# Substitutions in a minibinder against Gp30.2

Target, Gp30.2: MKPVILTDIDGIAVKWQSGLPFFLSKHNMPTDIALDMVTDEKFRDMTEIFGCDHQLAKILMEEYNNSSFIRYLSAYDDALIVINRLKAKYDFVAVTALGTTPTASLNRIANLNTLFPSAFKEVCVVGHGETKVHRYLEAKAKYGDRLVCFIDDLAVNLNECHNVISQLPLFHMLRGERSEPSVPHTKVNNWHEIEKAIENS

Starting minibinder: SDEDEKYEKLYQAIKKVGEEFVEKYGNGGEDSIKVKVEKQFENKGSVLVDVENTTMELLEELVEKLEKEHKKYPKLSVLFTKENLQ

Backbone model:
């Protein structure tokens, strides 16, 4: 049985922001912040992205995550290279926060199946802002000692994973410049560093 | 409550879609298409659909059927997990 890599998707494998300029353009909204996000790979606050208050920004974020733009997100070059190489030796399991509709989940699955064919044996979608703890517990029960690590860029996701799978190595993906987790973890800048860490352990 | 009643109606509708899908495309074996439908959290308004051993083509058909039921209750969530895509 292959070892299992548990991983987030947005900011880790695919550029969540890569569809934003097209979504904003479709809504006749300025694209300059989204274009900056594509080039510098740093997440921005949703009120900044959409140029509006928190409530409207939340609605627009949800609309984007439920949109067909998710199906055509581009991969990070390092993810494309490393995940497609490692899939011969590892099974990948995605735990990803996205939209609230069957279509959003389908679009994520289709995007990953195209970019990383045969790599992701399981894709678990939770709603935006929802905890991933239920999914961590399912993964622990299903895969057990096969789990070799979890990768995420968000502190809350890493902290929660540590609380329920305390021995699982955690990688904090530094691109996107998100807040640091409060639990033991390894900082990584890209998938090349992840590959080096798991092969040299 | 009205919200609890809507959530139960959506859950039952989604469950029925899954059961009919398996009836139509299942083969009865270990590698058969499987669809499991659960309530994620009673007060969170999410129905979870776990699909195993399907193809992209069949998954697209399933999603089309699920969307027909979901749009009757747009404030509730229907979330997917896919296993063993063929």
């Amino acid at each position: 049985m292959k070892p299992v890599i548990l991983t987030d998707i947005d900011g880790i494998a695919v550029k969540w922001q890569s569809g934003l300029p097209f979504f904003l353009s479709k809504h006749n909204m300025p694209t300059d912040i989204a274009l900056d996000m594509v080039t510098d790979e740093k997440f921005r606050d949703m009120t900044e992205i959409f140029g509006c208050d928190h409530q409207l920004a939340k609605i627009l974020m949800e609309e984007y995550n439920n949109s067909s733009f998710i199906r055509y997100l581009s991969a990070y070059d390092d993810a494309l290279i490393v995940i497609n190489r490692l899939k011969a030796k590892y099974d990948f399991v995605a735990v990803t926060a996205l939209g609230t509709t069957p279509t959003a989940s389908l679009n994520r699955i289709a995007n990953l199946n195209t970019l990383f064919p045969s790599a992701f044996k399981e894709v678990c979608v939770v709603g935006h802002g929802e905890t991933k703890v239920h999914r961590y517990l399912e993964a622990k029960a299903k895969y057990g000692d096969r789990l070799v690590c979890f990768i995420d860029d968000l502190a809350v996701n890493l902290n929660e994973c540590h609380n329920v799978i305390s021995q699982l190595p955690l990688f904090h993906m530094l691109r996107g410049e998100r807040s640091e987790p409060s639990v033991p973890h390894t900082k990584v800048n890209n998938w090349h560093e992840i590959e080096k860490a798991i092969e040299n352990s | 409550s009205d919200e609890d009643e809507k959530y139960e109606k959506l859950y039952q509708a989604i469950k029925k879609v899954g059961e009919e899908f398996v009836e139509k495309y299942g083969n009865g074996g270990e590698d058969s298409i499987k669809v499991k439908v659960e309530k994620q959290f009673e007060n969170k308004g999410s129905v979870l659909v776990d699909v195993e051993n399907t193809t992209m083509e069949l998954l697209e058909e399933l999603v089309e059927k699920l969307e027909k039921e979901h749009k009757k209750y747009p404030k509730l969530s229907v979330l997917f997990t896919k296993e063993n895509l063929q």

All structures and binding outcomes described here are computational predictions rather than measurements.

## Round 1: E60Q and E67L

Once E60Q and E67L are in the sequence, predicted affinity is far lower. In the binder's second helix, Glu60 forms a salt bridge with target Arg71, and Glu67 hydrogen-bonds to target Thr103. Neutral Gln60 only grazes Arg71, while Leu67 still lies against target Pro102 but forms no hydrogen bonds. These polar losses probably matter, although their effects cannot be separated. The starting design remains the incumbent, the best so far.

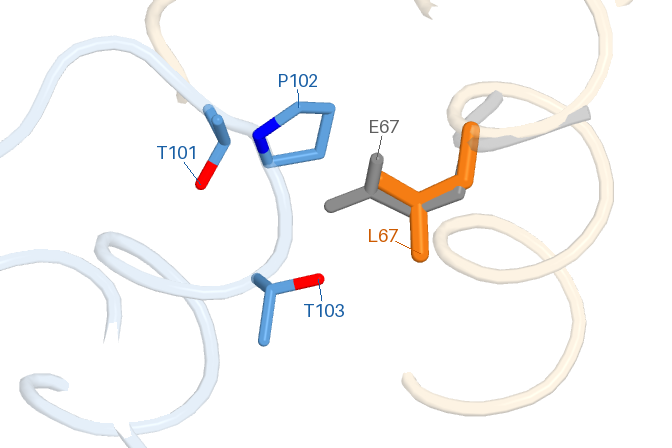
E67L beside target Thr101, Pro102 and Thr103, with the old side chain gray, the new one orange and target residues blue. Throughout, dashed lines are the polar contacts of just the one model drawn; the text counts only contacts that most of the models share.

## Round 2: F41P

The F41P variant's predicted affinity for the target is maintained. Neither phenylalanine nor proline makes a lasting target contact from this binder loop, which may explain the tolerance. The incumbent keeps Phe41.

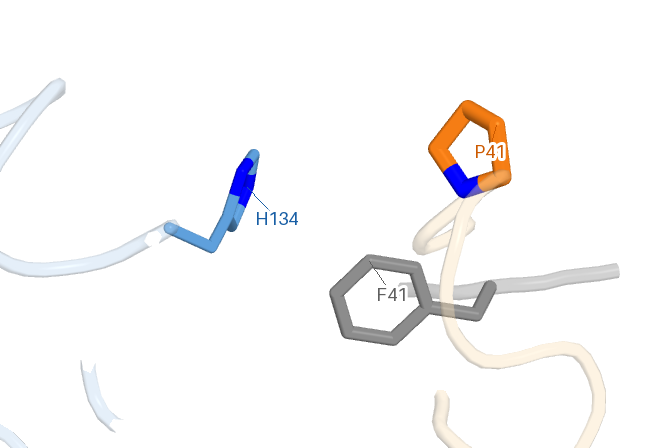
F41P with target His134.

## Round 3: L66S

The L66S variant shows greatly reduced predicted binding. Leu66, in the binder's second helix, rests against target Pro102. The variant cannot be placed reliably on the target, so its contacts are unknown, but small, polar serine plausibly removes hydrophobic support for the interface or the binder's own fold. Leu66 is retained.

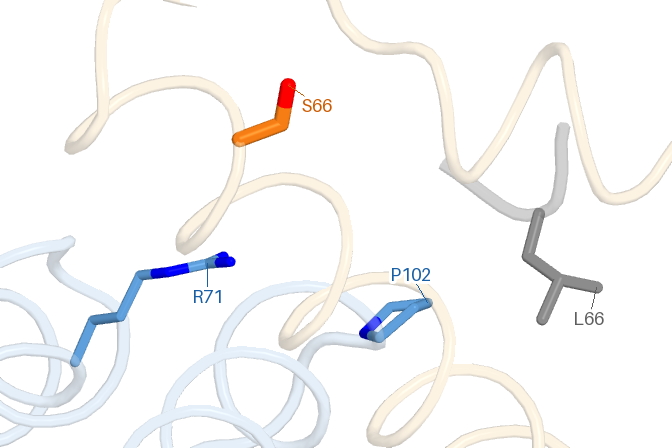
L66S, laid onto the earlier design's pose, with target Arg71 and Pro102.

## Round 4: S77L

With S77L in the sequence, computed affinity is about the same. At this position in the binder's third strand, leucine meets target Thr100 as serine does. Hydrogen bonds from the backbone of binder Val78 and Phe80 disappear without an evident net cost. The substitution is not carried forward.

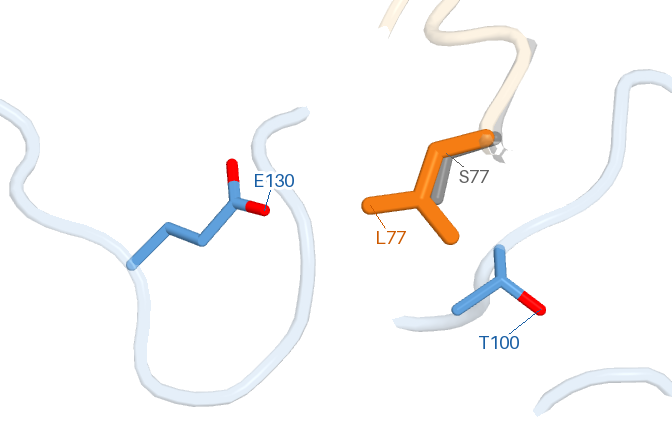
S77L with target Thr100 and Glu130.

## Round 5: E67S

The E67S variant's modelled affinity holds steady. Binder Ser67 gives up glutamate's contacts with target Pro102 and the Thr103 backbone but keeps a hydrogen bond to Thr103. A short polar side chain appears sufficient here, with no need for a charge. The incumbent is unchanged.

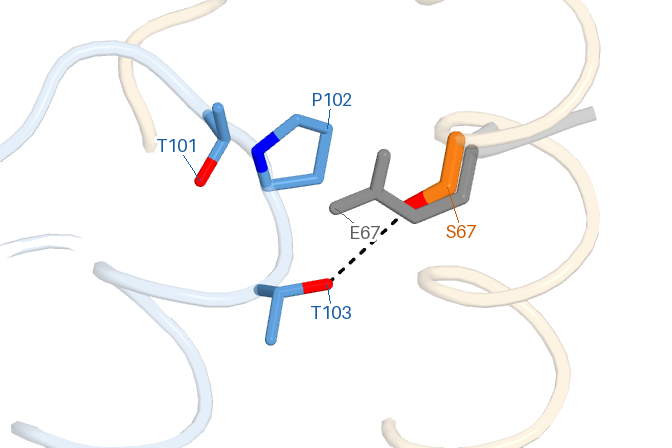
E67S with target Thr101, Pro102 and Thr103.

## Round 6: L76H

The L76H variant shows essentially unchanged predicted binding. Leu76, in a binder loop, only brushes target Thr100, and histidine finds no steady partner, so there seems to be little to lose. Leu76 stays.

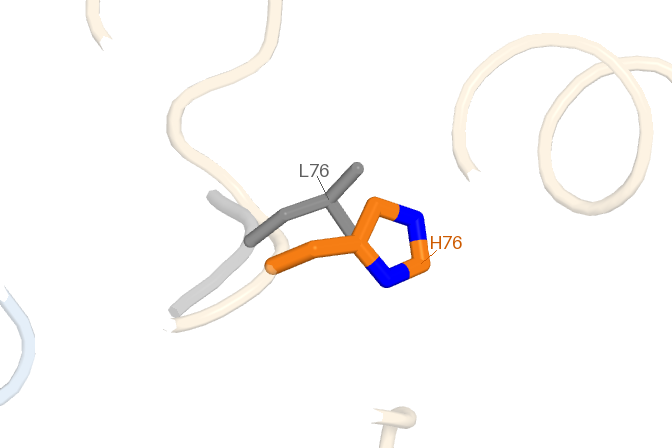
L76H, with no target residue close enough to be drawn.

## Round 7: H70Y and L79N

Once H70Y and L79N are introduced, expected affinity is lower. In the binder's second helix, Tyr70 preserves histidine's packing against target Thr101 and Pro102 and adds hydrogen bonds to Thr100. In the third strand, Leu79 contacts target Thr100 and Val126, whereas Asn79 meets Cys124 instead. Losing leucine's nonpolar packing may outweigh the new bonds, but neither substitution is tested alone. Both are dropped.

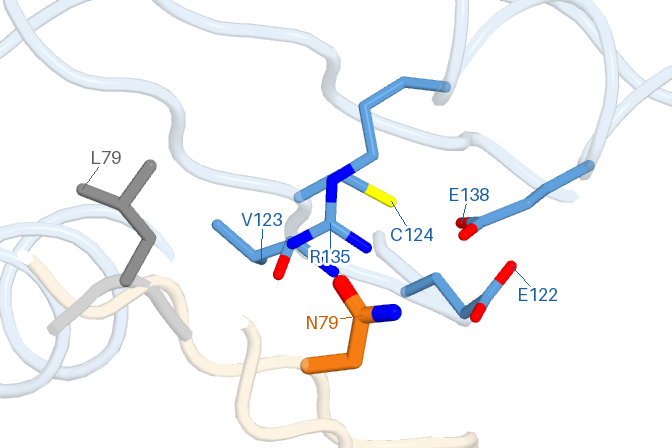
L79N, with the old binder laid onto the new pose, near target Glu122, Cys124 and Arg135.

## Round 8: E83S

The E83S variant's computed affinity is maintained. Glu83, in the binder's third strand, forms a salt bridge with target Lys142 but also lies against the like-charged target Glu122. Serine scarcely reaches either, so the lost attraction and relieved repulsion may cancel. The incumbent stands.

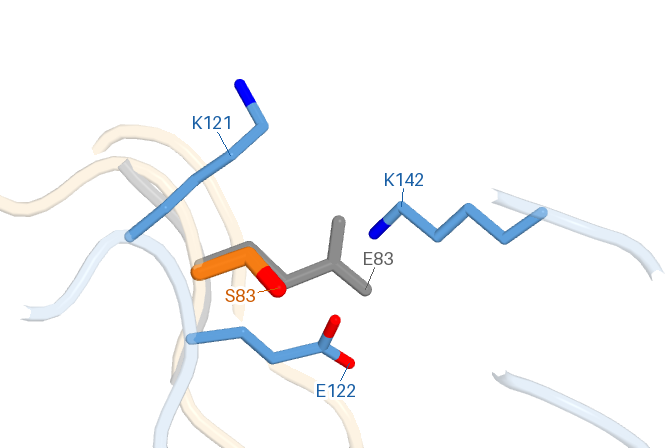
E83S with target Lys121, Glu122 and Lys142.

## Round 9: S77A

The S77A variant shows improved predicted binding. Alanine, like serine and leucine at this strand position, touches target Thr100, so the direct contacts do not explain the gain. Since leucine brings no benefit, the site may prefer a side chain that is both small and nonpolar. Elsewhere, binder Glu38 no longer sits close to the like-charged target Glu138. This variant becomes the incumbent.

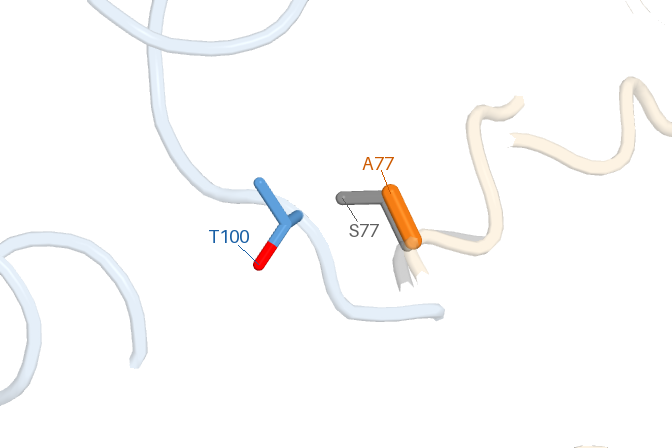
S77A with target Thr100.

## Round 10: F80V

With F80V added, predicted affinity is higher. In the binder's third strand, Phe80 lies against target Ser105 and Ile109 and pairs with the Val125 backbone. Val80 instead contacts target Pro102 and Ser105, and its backbone hydrogen-bonds to Ser105. Binder Leu79 and Gln40 also gain contacts with target Thr100 and His134, respectively. Valine is compact and, being β-branched, favors strands, which may let this segment settle better against the target. F80V joins S77A in the incumbent.

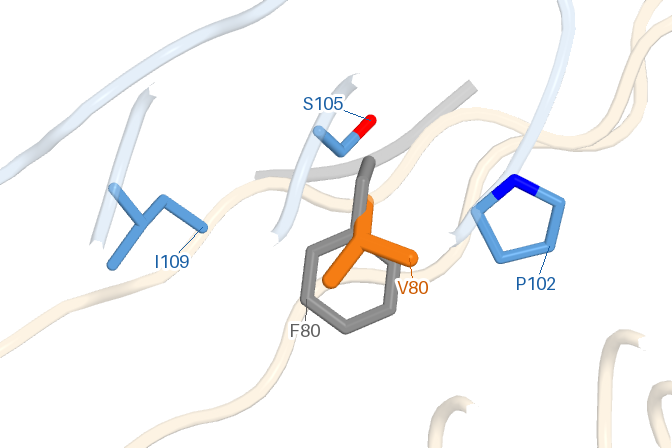
F80V with target Pro102, Ser105 and Ile109.

## Round 11: L76K

The L76K variant's modelled affinity stays level with the incumbent's. Lysine loses leucine's marginal contact with target Thr100 and, like histidine earlier, makes no persistent contact of its own. This binder loop position appears to contribute little, and the substitution is not kept.

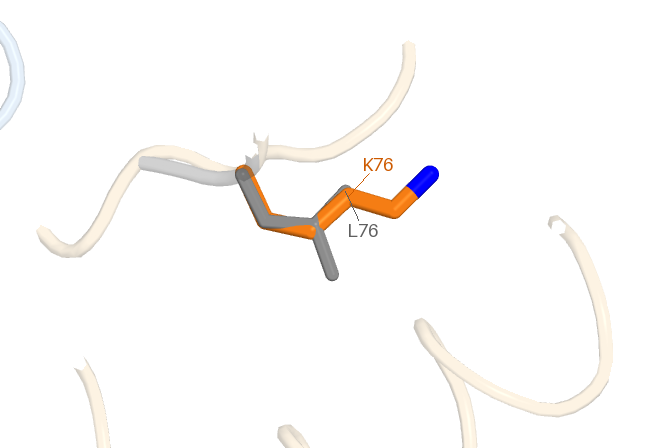
L76K, with no target residue near enough to be shown.

## Round 12: Q40S and K82V

The variant carrying Q40S and K82V shows stronger predicted binding. In a binder loop, Ser40 gives up glutamine's contact with target His134 and only skims Glu130, while binder Glu42 now meets His134. In the third strand, Val82 loses lysine's hydrogen bond to the target Phe120 backbone but preserves packing against Ile109 and Val123 and backbone pairing with Val123. Valine plausibly suits these nonpolar neighbors better than a flexible, charged lysine, although the gain cannot be assigned to either substitution. Both enter the incumbent.

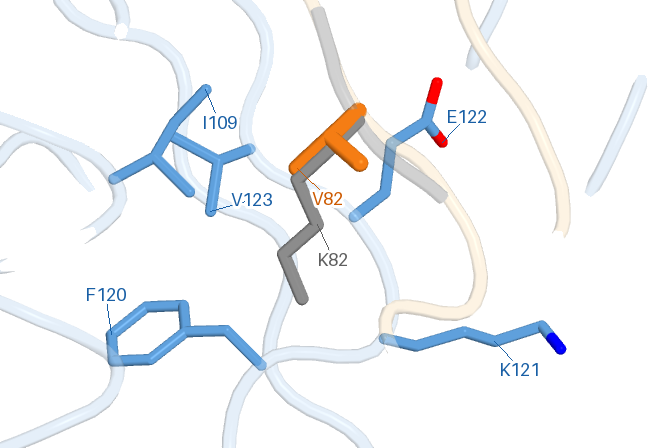
K82V with target Ile109, Phe120, Lys121, Glu122 and Val123.

## Round 13: S46N

Once S46N is in the sequence, expected affinity is essentially unchanged. Serine and asparagine each hydrogen-bond to target Glu130 from the binder's second strand, suggesting that either donor serves this carboxylate. The incumbent keeps Ser46.

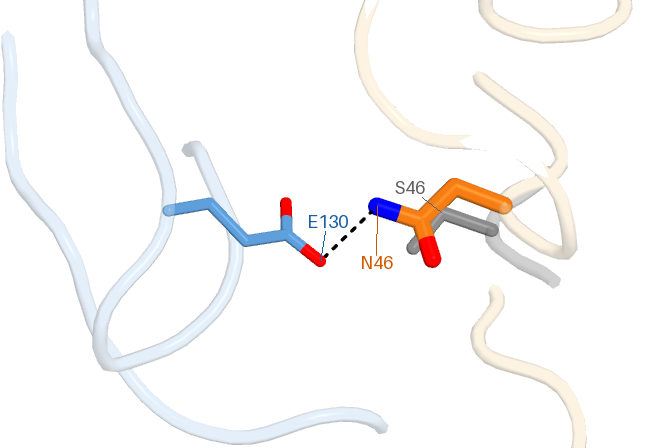
S46N with target Glu130.

## Round 14: L48F and L85S

The predicted affinity of the variant with L48F and L85S is maintained. In the binder's second strand, Leu48 hardly reaches target His134 and Arg135, whereas the larger Phe48 rests against Val126 and His134. Binder Glu42, however, loses its own His134 contact. In the binder's terminal loop, Ser85 replaces leucine's packing against target Asn113 with a hydrogen bond. These exchanges may balance out, and neither substitution is retained.

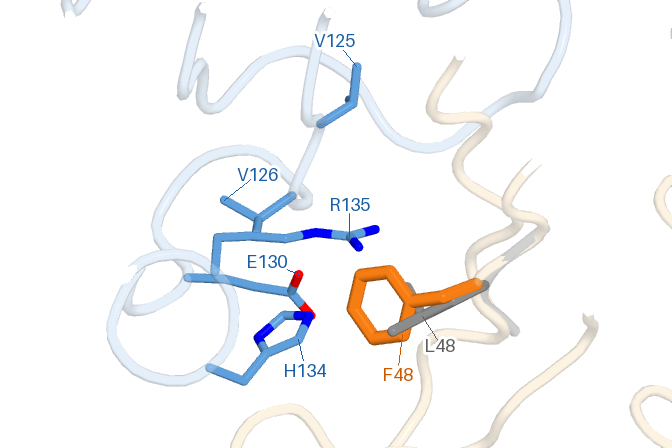
L48F near target Val126, His134 and Arg135.

## Round 15: L59R and L79H

The variant carrying L59R and L79H shows much weaker computed binding. Leu59, in the binder's second helix, sits against target Leu106 and Ile109, which Arg59 only grazes. Nearby binder Met56 also loses contact with target Ala110. In the third strand, His79 keeps leucine's packing partners and adds a hydrogen bond to the target Gly127 backbone. Placing a charge at a hydrophobic patch is the likelier cause, though the pair does not isolate it. The incumbent stands.

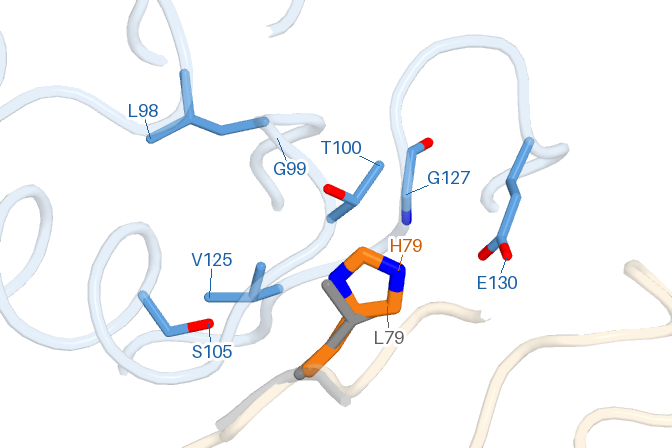
L79H near target Thr100, Val125, Gly127 and Glu130.

## Round 16: N43L and V78K

With N43L and V78K in place, predicted affinity is far lower. In a binder loop, Leu43 keeps asparagine's contact with target Glu130 and adds His134. In the third strand, Lys78 retains valine's backbone bond to target Thr100 and packing against Pro102, so neither residue's own contacts explain the drop. Neighboring binder Leu79 does lose contact with target Val125 and Gly127, hinting that lysine unsettles the strand, although N43L may also contribute. Neither is adopted.

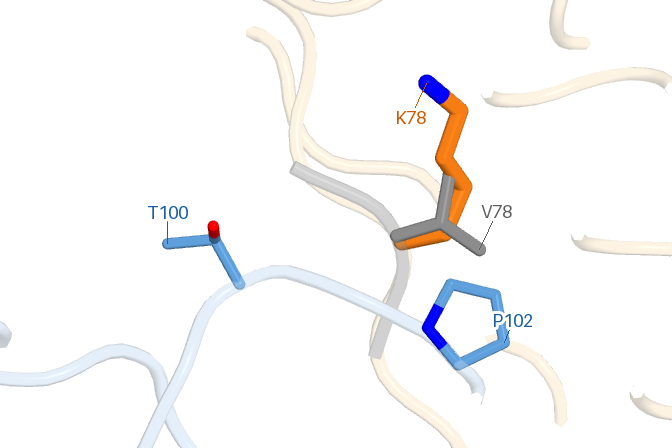
V78K with target Thr100 and Pro102.

## The design with Q40S, S77A, F80V and K82V

The best design of the series carries these four substitutions and is predicted to bind far better than the starting minibinder.

Final sequence: SDEDEKYEKLYQAIKKVGEEFVEKYGNGGEDSIKVKVEKSFENKGSVLVDVENTTMELLEELVEKLEKEHKKYPKLAVLVTVENLQ

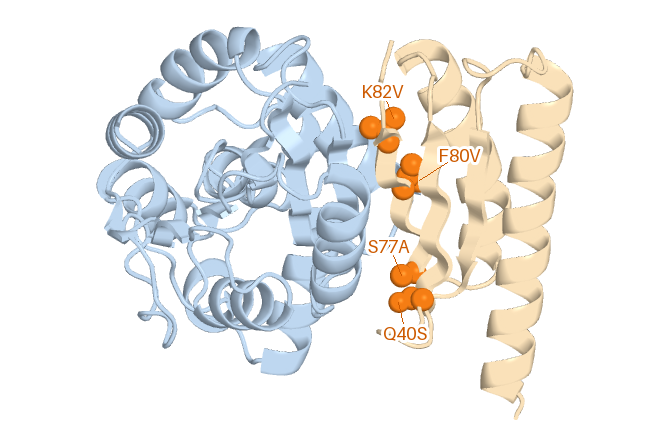
The final complex, with the target pale blue, the binder pale orange and side chains that differ from the start as orange spheres.

## What the predictions favor against Gp30.2

The predictions favor a binder that engages Gp30.2 with both a strand and a helix. The binder's third strand and the loop after it form backbone hydrogen bonds with target Thr100, Val123 and Lys121. The preferred strand has small or aliphatic side chains: Ala77 and Val80, each supported by a single substitution, and Val78, Leu79 and Val82, supported only by paired ones.

On the binder's second helix, the favored arrangement is hydrophobic, with Leu59 against target Leu106 and Ile109, and Val63 and Leu66 against target Pro102. Polar contacts flank this patch, with acidic binder Glu60 opposite target Arg71 and a hydrogen-bonding residue, glutamate or serine, at binder position 67 opposite target Thr103.

Binder positions 41, 46, 48, 76, 83 and 85 tolerate the substitutions tried, without predicted gain. The clearest change to avoid is serine in place of binder Leu66. With less certainty, because they come in pairs, the predictions also disfavor positive charges at binder positions 59 and 78, polar replacements for Leu79, and removing the polar contacts of Glu60 and Glu67 together.